# Minibinder variants against isochorismatase domain-containing protein 1

The target was isochorismatase domain-containing protein 1 from Obtectomera.

Target sequence: MAARSILKLGALDAPKTAFLLCDVQETFRPHIKHFKEVVKVANKMMAAAKHFKIPVYVSEQYPQGLGHTTKDISLTDAAMVYEKTRFSMFTPELQERLNKDAHVCIEQTVIDLLNEDIAVHVLADGVSSRSLMDRGLALQRLQTIGCFVGTSENVLFKLLKDKNNPAFKAISKLNTTPTADEFGKGCLVEQV

Starting binder sequence: MIVAFVVLNLPNYNSFDEFLDEAAKKADDDDDDDDDDDRRRRFVIRIAAAVSALLSSFGDDDSS

Co-folded model of the target and the binder:
């Protein structure tokens, strides 16, 4: 199977997959719409990662000042936790550019990932922002750039492939509570 | 300010660790005993920061 056809179909293969938990920090809770539901999805995906043996990488923005990832998410099995505002192993100039001109750094990094044939899937039920409109615009932009946008349930079933996967029963249990409906009519991705 | 769970799929590599190892080799020849874990860490931090910044840039609340 050609790697290019997997990317076009949005297929997922557990041995070739990594999860990123990005900036789900407790101090952001009062400012982020549906923070509780993102936490629920994050814990679902952490449990799934254990069954699939998928490494989870965690990022935190300026944790010395903004605090750490919410304790409501178990990080026991996380492969690593990273501080984004301390890129001490990178040049200070790169750190400052990432902090000040995120639009430029973002576009170039996405282009670099796409040039390496790395597919990016964003979980619509695992992403939120200060407003539902900002969330919807972000999801639309990500999809336009070439990211796949789906739900936690959708991604987990893609990783399973079929009922013969030994994780099938465990993943099916994780999916018994629908999570995408919590973002319902406030989600621009769902308005057609 | 955005919070996110993101999934990466690397069809050209057998694992994410393999990808990070190859990226570390490209960044450096074999000039020292430096810690491959440090090079991998820096690269993963760059990717995670860029993904988060991409997501946050669409919630354009920054006023300068």
């Amino acid at each position: 199977m050609a790697a290019r056809s997997i990317l076009k179909l949005g297929a997922l293969d557990a041995p070739k997959t990594a999860f990123l938990l990005c900036d789900v920090q407790e101090t952001f809770r009062p400012h982020i719409k549906h923070f509780k539901e993102v936490v629920k999805v994050a814990n679902k995906m952490m449990a799934a990662a254990k069954h699939f043996k998928i490494p989870v990488y965690v990022s935190e923005q300026y944790p010395q000042g903004l605090g750490h990832t919410t304790k409501d998410i178990s990080l026991t099995d996380a492969a690593m936790v990273y501080e984004k505002t301390r890129f001490s192993m990178f040049t200070p100039e790169l750190q400052e550019r990432l902090n000040k001109d995120a639009h430029v750094c973002i576009e170039q990094t996405v282009i670099d990932l796409l040039n390496e044939d790395i597919a990016v899937h964003v979980l619509a039920d695992g992403v939120s922002s200060r407003s539902l409109m900002d969330r919807g615009l972000a999801l639309q932009r990500l999809q336009t750039i070439g990211c796949f946008v789906g739900t936690s349930e959708n991604v987990l079933f893609k990783l399973l492939k079929d009922k013969n996967n030994p994780a099938f029963k465990a993943i099916s249990k994780l999916n018994t509570t629908p999570t995408a409906d919590e973002f319902g009519k406030g989600c621009l991705v769902e308005q057609v | 300010m955005i919070v996110a769970f993101v999934v990466l799929n690397l069809p050209n590599y057998n694992s994410f660790d393999e990808f990070l190892d190859e990226a570390a080799k490209k960044a450096d020849d074999d000039d020292d005993d430096d810690d491959d874990d440090d090079r991998r860490r820096r690269f993963v931090i760059r990717i995670a920061a860029a993904v988060s910044a991409l997501l946050s840039s669409f919630g354009d609340d920054d006023s300068s």

All structures and binding effects here were computed rather than measured, and would need experimental confirmation.

## N14E

The predicted annotation for N14E was affinity-neutral. Asn14, in a binder loop, only grazed the target's Pro15 and Lys16, and glutamate did the same. Although a negative charge near a lysine can form a salt bridge, none appeared here. The starting design remained the current lead.

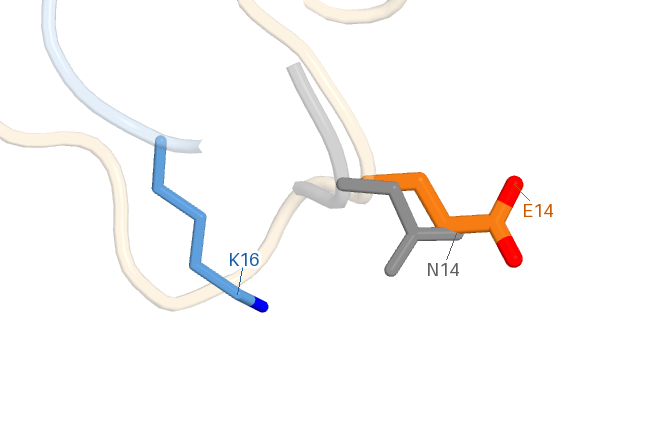
N14E beside the target's Lys16, with the old side chain in gray, the new one in orange and target residues in blue. Here and below, any dashes link polar atoms that lie close in one sampled model; the text follows the consensus of the predictions, so the two can differ.

## R42E and I47V

Against the target, R42E with I47V made for an essentially unchanged binder in the prediction. Both positions lay in the binder's second helix. Neither arginine nor glutamate at position 42 held a steady contact with the target, which may explain why reversing the charge was tolerated.

The binder's Ile47 had rested against the target's Leu113, whereas the shorter valine only brushed the target's Leu20. The binder's Val51 also lost its packing with Leu20. These hydrophobic contacts seemed to carry little weight, and neither replacement was kept.

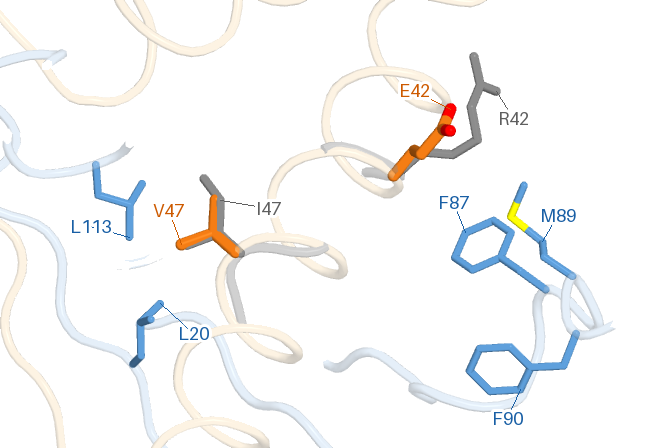
R42E and I47V with the target's Leu20, Phe87, Met89, Phe90 and Leu113.

## R41K and F58M

With R41K and F58M, both in the second helix, affinity was expected to stay put. Lysine at position 41 preserved the positive charge and lay against the target's Met80 and Tyr82, as arginine had.

At position 58, phenylalanine had packed against the target's Arg141 and Ile145, while the more flexible methionine met Arg141 and Leu142. The binder's Leu54 picked up the contact with Ile145, so the packing looked redistributed more than increased. The current lead did not change.

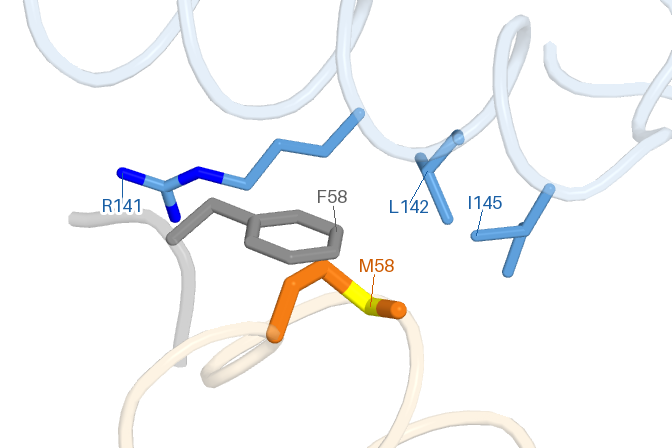
F58M with the target's Arg141, Leu142 and Ile145, the old binder superimposed on the new pose.

## L10V and A49D

Together, L10V and A49D were predicted to be affinity-enhancing. Position 10 lay in the loop just after the binder's strand. Valine retained leucine's backbone hydrogen bond to the target's Lys16 and its packing on Ile118, and it also packed against Lys16. In the second helix, Ala49 had made no lasting contact, but aspartate supplied a carboxylate that hydrogen-bonded to the target's Thr85.

The binder's first helix changed partners too. Its Phe16 left the target's Tyr57, settled against Lys16 and Thr17, and formed a backbone hydrogen bond with Pro15. The target's Glu116 lost its hydrogen bond with the binder's Tyr13 and its salt bridge with the binder's Lys26.

A closer fit around the target's Lys16 and the new polar contact could each have helped, but neither replacement was tried alone. The variant became the current lead, carrying both forward.

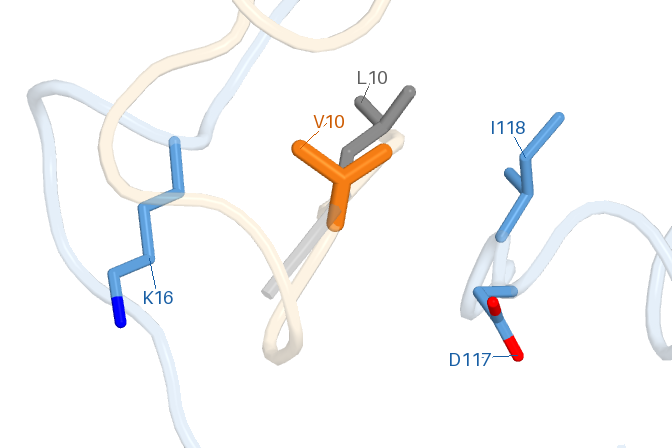
L10V with the target's Lys16, Asp117 and Ile118.

## I45E

I45E made for a better modelled binder against the target. Isoleucine at this second-helix position had packed on the target's Tyr82, and glutamate continued to do so. The clearer change came one helical turn away, where the binder's Asp49 left the target's Thr85 to pack against Tyr82 and hydrogen-bond with it. The binder's Leu54 gained contact with the target's Ile145, while its Leu8 lost packing on the target's Leu20 and Val120.

Tyrosine offers both a ring and a polar hydroxyl. Glutamate may have suited that mixed surface by providing a carbon stem for packing and a tip comfortable in water, though the benefit could also have come through Asp49. I45E joined L10V and A49D in the current lead.

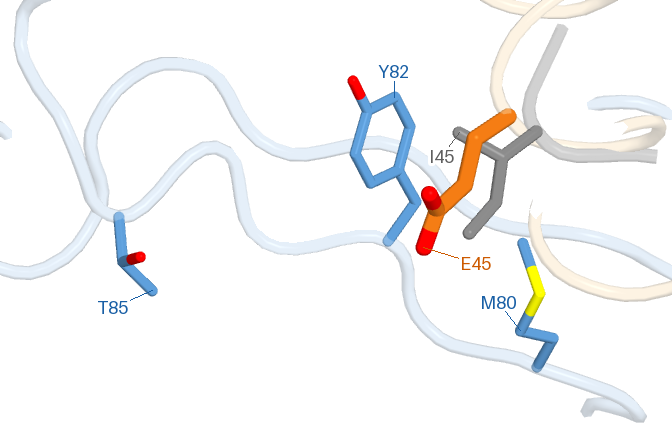
I45E with the target's Met80, Tyr82 and Thr85.

## A48I

In the event of A48I, affinity for the target was predicted to increase. Ala48, in the second helix, had touched the target's Leu20 and Tyr82, and the larger isoleucine packed only on Tyr82. In the binder's strand, however, Val6 gained packing on the target's Leu20, and Leu8 recovered its contacts with Leu20 and Val120. The binder's Asn9 gave up a hydrogen bond to the backbone of the target's Ala11.

The direct contacts of position 48 did not explain the gain. One possibility was that the extra hydrophobic bulk helped seat the helix and strand together around the target's Leu20. A48I was added to the current lead.

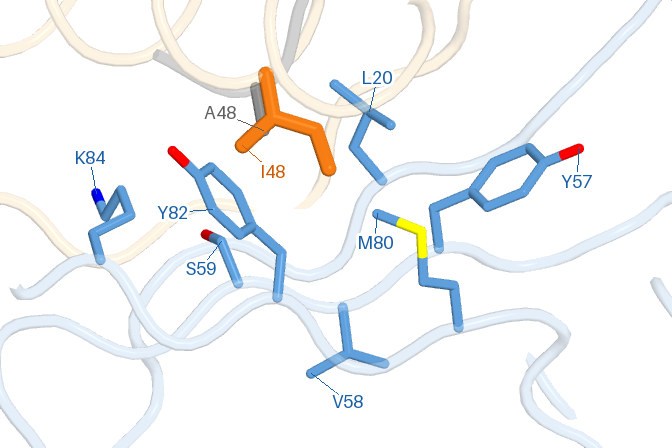
A48I with the target's Leu20, Tyr57, Val58, Ser59, Met80, Tyr82 and Lys84.

## L54M

The computed annotation for L54M was affinity-neutral. Leu54, in the second helix, lay on a hydrophobic patch formed by the target's Val110, Leu142 and Ile145. Methionine kept Leu142 and Ile145 but lost Val110, and the binder's Pro11 lost contact with the target's Ile6. A flexible nonpolar side chain of similar size was apparently an adequate substitute. The current lead kept leucine.

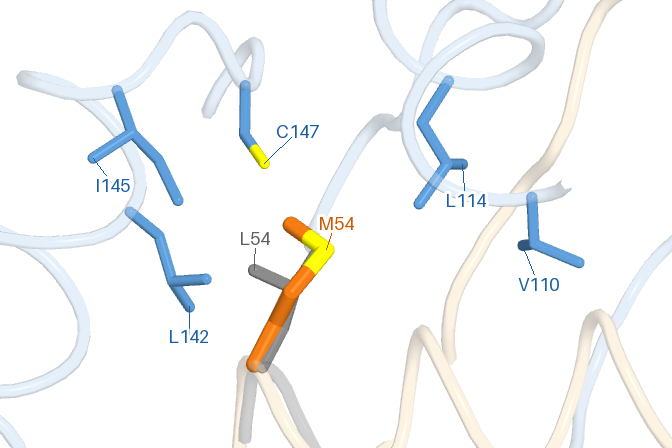
L54M with the target's Val110, Leu114, Leu142, Ile145 and Cys147.

## L8G

Against the target, L8G was predicted to make for a worse binder. Leu8, in the binder's strand, had combined a backbone hydrogen bond to the target's Ala18 with packing on Leu20, Ile118 and Val120. Glycine preserved the hydrogen bond but had no side chain to cover those hydrophobic residues.

The binder's Val6, Pro11 and Leu54 also lost packing on the target's Leu20, Ile6 and Val110, respectively. A new hydrogen bond from the binder's Asn12 to the backbone of the target's Glu116 evidently did not compensate. Both the vacated space and glycine's flexibility, which tends to destabilize strands, probably contributed. Leu8 stayed in the current lead.

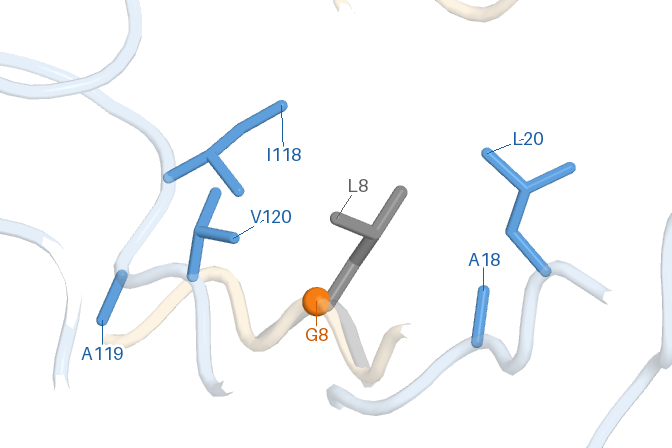
L8G with the target's Ala18, Leu20, Ile118, Ala119 and Val120.

## D62A

With D62A, the expectation was that affinity would stay put. Position 62 lay in the binder's C-terminal tail, where neither aspartate nor alanine engaged the target consistently. Removing the charge therefore cost no stable interaction, and the replacement was not carried forward.

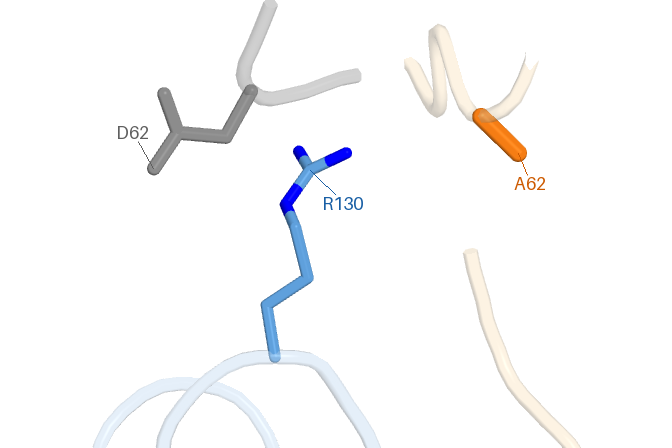
D62A and the target's Arg130, with the old binder overlaid on the new pose.

## N9Q

N9Q was predicted to be affinity-neutral. Asn9, at the end of the binder's strand, packed on the target's Leu12 and Lys16. It hydrogen-bonded to Thr17 and to the backbones of Asp13 and Lys16, and its own backbone paired with Ala119. Glutamine, the same amide on a longer stem, kept most of this network, losing the bond to Lys16 while gaining packing on Ala11.

Elsewhere, the binder's Val10 lost contact with the target's Ile118. The binder's Phe58 lost packing on the target's Ala138 and Leu142 but gained a hydrogen bond from its backbone to Arg141. Either amide seemed to serve at position 9, and the current lead retained asparagine.

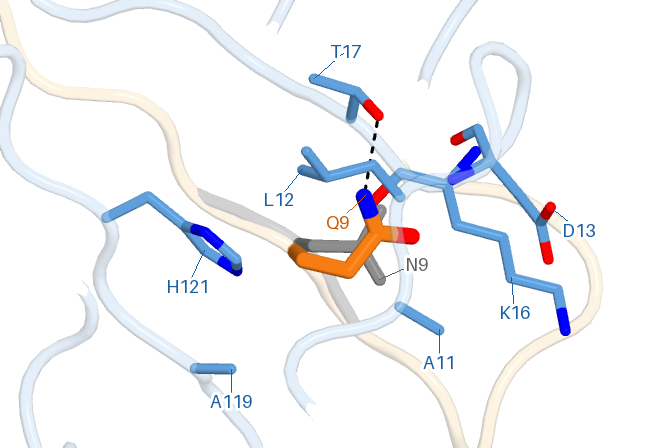
N9Q with the target's Ala11, Leu12, Asp13, Lys16, Thr17, Ala119 and His121.

## A23R

A23R made for an essentially unchanged binder in the model. Ala23, in the first helix, had no persistent contact with the target. Arginine reached across to pack on the target's Glu116 and form salt bridges with Glu116 and Asp117, while the binder's Pro11 lost the target's Ile6.

The charges were complementary, but surface salt bridges often yield little once the costs of displacing water and restraining a long side chain are paid. That may have applied here. The replacement was not kept.

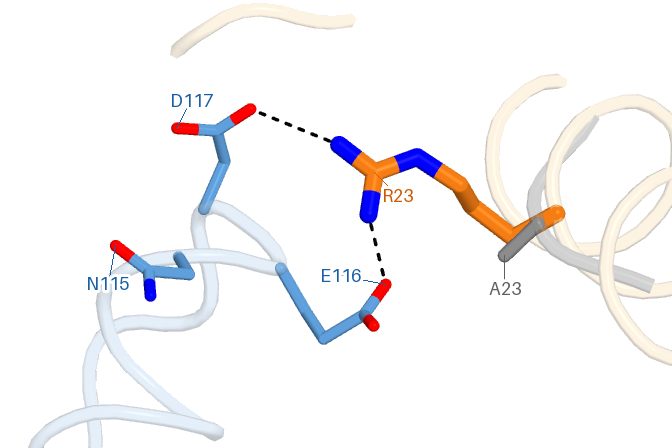
A23R with the target's Asn115, Glu116 and Asp117.

## N9Q and F58A

In the event of N9Q with F58A, predicted affinity stayed about the same. The binder's Gln9 made the same contacts as it had alone. In the second helix, alanine at position 58 still touched the target's Ala138, Arg141 and Leu142, but no longer reached Ile145. The binder's Leu55 gained packing on the target's Leu142, while its Ala4 and Val10 lost the target's Val127 and Ile118, respectively.

Since N9Q alone had also been neutral in the prediction, the aromatic ring at position 58 appeared dispensable, consistent with the earlier methionine variant. The current lead was unchanged.

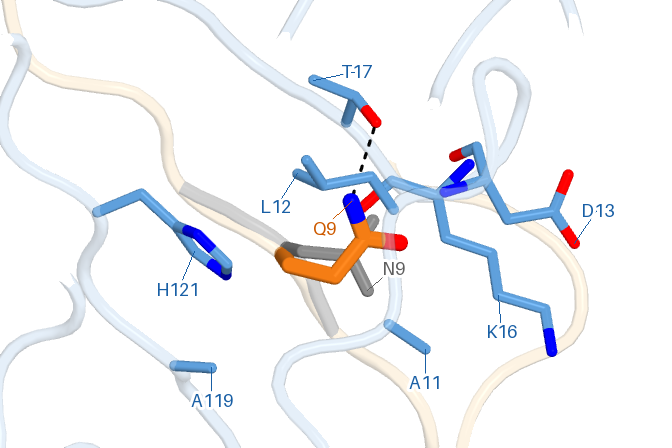
N9Q in this variant, with the target's Ala11, Leu12, Asp13, Lys16, Thr17, Ala119 and His121.

## L54F

The predicted annotation for L54F was affinity-reducing. Phenylalanine kept leucine's contacts with the target's Val110, Leu142 and Ile145 and extended to Ile106 and Cys147. The binder's Pro11 lost the target's Ile6, but that had also happened in variants with no predicted penalty.

The broader contact did not account for the decline. Because leucine and methionine had performed alike, a plausible reading was that this patch accommodated aliphatic chains more easily than a bulky, rigid ring. The current lead retained Leu54.

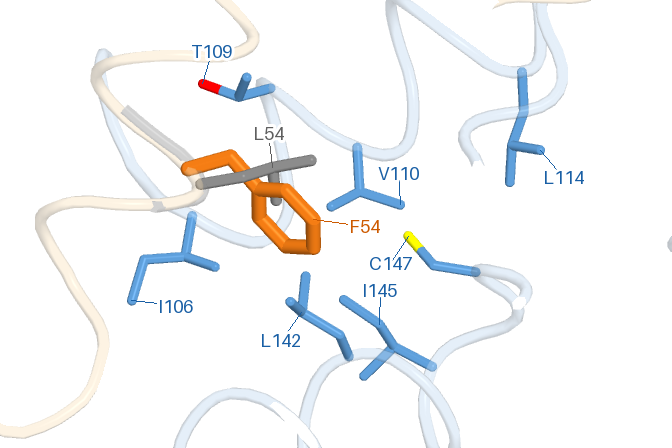
L54F with the target's Ile106, Thr109, Val110, Leu114, Leu142, Ile145 and Cys147.

## V44I

Against the target, V44I made for a binder of about the same computed strength. Valine and isoleucine at this second-helix position both rested against the target's Tyr57 and Met80. The added carbon found no new partner, and the current lead kept valine.

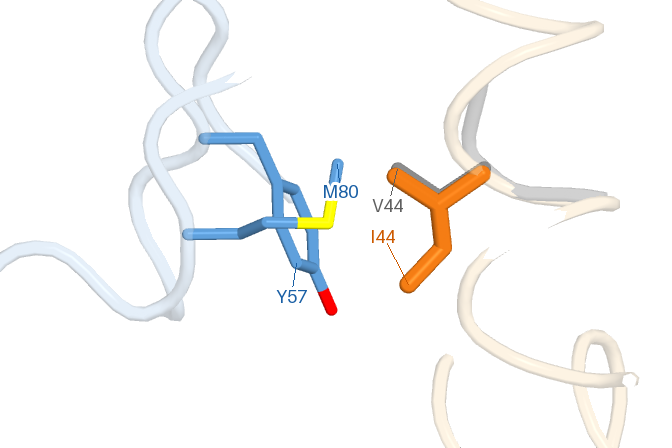
V44I with the target's Tyr57 and Met80.

## I2M

With I2M, affinity was expected to stay put. Ile2, in the binder's N-terminal loop, only skimmed the target's Cys22, Asp23, Val127, Ser128, Ser129 and Ala138. Methionine packed on Ala138, and the binder's Phe43 gained contact with the target's Leu113. Meanwhile, the binder's Pro11 and Leu54 lost the target's Ile6 and Val110, respectively. The gains and losses may have cancelled, and I2M was not adopted.

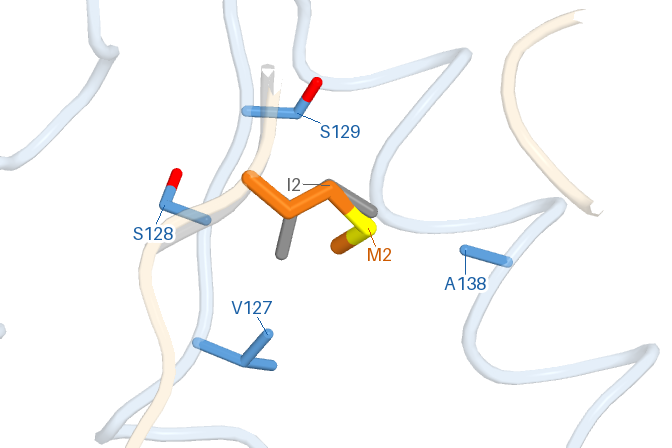
I2M with the target's Val127, Ser128, Ser129 and Ala138.

## M1V and E45D

The pair M1V and E45D was predicted to be strongly affinity-reducing. The binder's N-terminal Met1 had packed against the target's Phe28, Ile32 and Arg130. The shorter, branched valine lost all of that packing and kept only the hydrogen bond from its backbone to the target's Ser129. In the second helix, aspartate at position 45 still lay against the target's Tyr82, as glutamate had.

The binder's Pro11 exchanged the target's Ile6 for Lys8. Its Ala50 gained packing on the target's Thr109, and its Ser57 backbone hydrogen-bonded to the target's Arg141.

Loss of the methionine anchor was the most visible explanation. However, aspartate is shorter than glutamate and less favorable in helices, and neither replacement was tested alone, so the cause remained unresolved. Both were discarded.

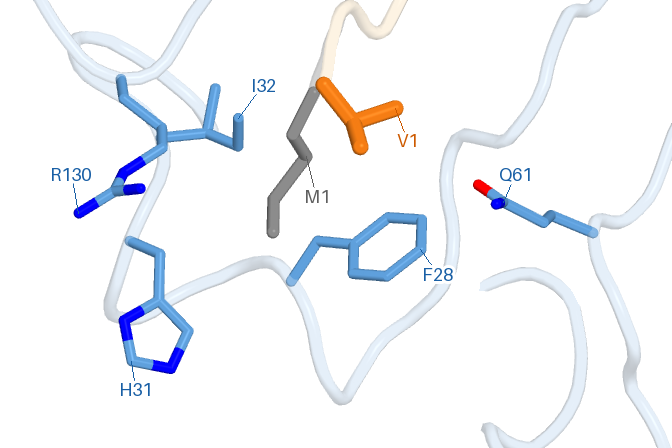
M1V with the target's Phe28, His31, Ile32, Gln61 and Arg130.

## A50V

A50V made for an essentially unchanged binder in the prediction. Ala50, in the second helix, had no steady partner in the current lead, whereas valine packed on the target's Val110 and Leu114. Further along the helix, the binder's Phe58 lost the target's Ala138 and Leu142. That exchange, or valine's weaker preference for helices, may have offset the new hydrophobic contact. Alanine was retained.

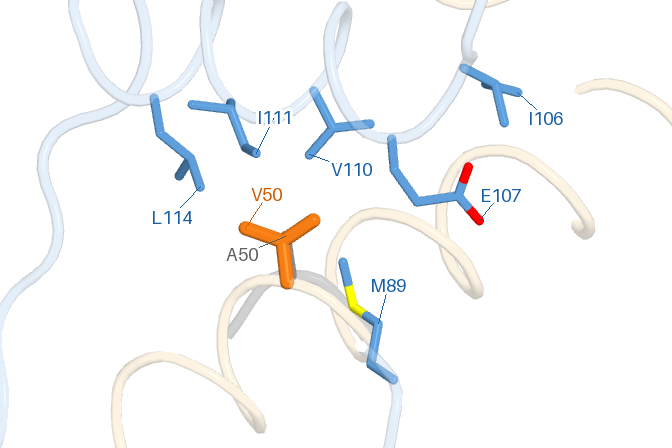
A50V with the target's Met89, Ile106, Glu107, Val110, Ile111 and Leu114.

## The best design overall

The best design carried L10V, I45E, A48I and A49D. It was predicted to bind far better than the starting design, and its interface was modelled with confidence.

Final binder sequence: MIVAFVVLNVPNYNSFDEFLDEAAKKADDDDDDDDDDDRRRRFVERIIDAVSALLSSFGDDDSS

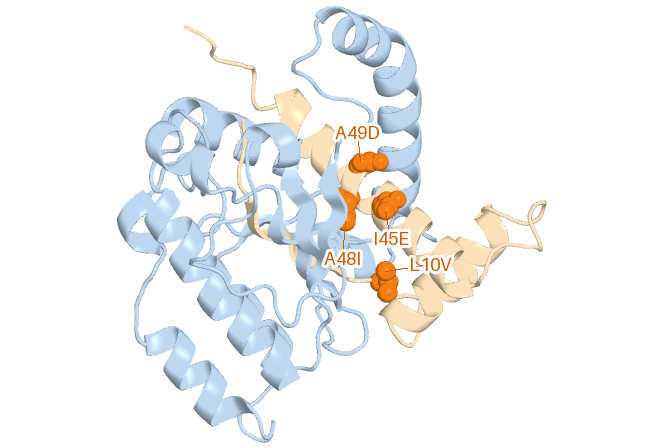
The whole final complex, with the target in pale blue, the binder in pale orange and side chains that differ from the start as orange spheres.

## What the predictions favored for this target

The predictions favored a binder whose residues 3 to 10 hydrogen-bonded backbone to backbone with the target on both sides, with hydrophobic side chains packed along that stretch. Binder position 8 called for a substantial nonpolar residue such as leucine over the target's Leu20, Ile118 and Val120, while position 9 accepted either amide. The binder's Val3, Phe5 and Val7 also packed against the target, but were never varied. Met1, against the target's Phe28 and Ile32, looked worth preserving.

In the second helix, the preferred arrangement placed Glu45, Ile48 and Asp49 around the target's Tyr82, combining hydrophobic bulk with acidic side chains. Asp49 was supported only as a pair with Val10. Binder position 54 suited leucine or methionine against the target's Leu142 and Ile145, whereas position 58 tolerated a range of nonpolar sizes.

The changes to avoid, on these predictions, were glycine at binder position 8, phenylalanine at 54, and Val1 combined with Asp45. Charge changes at positions 14, 23, 42 and 62 brought no clear predicted benefit, nor did extra nonpolar bulk at 44 or 50.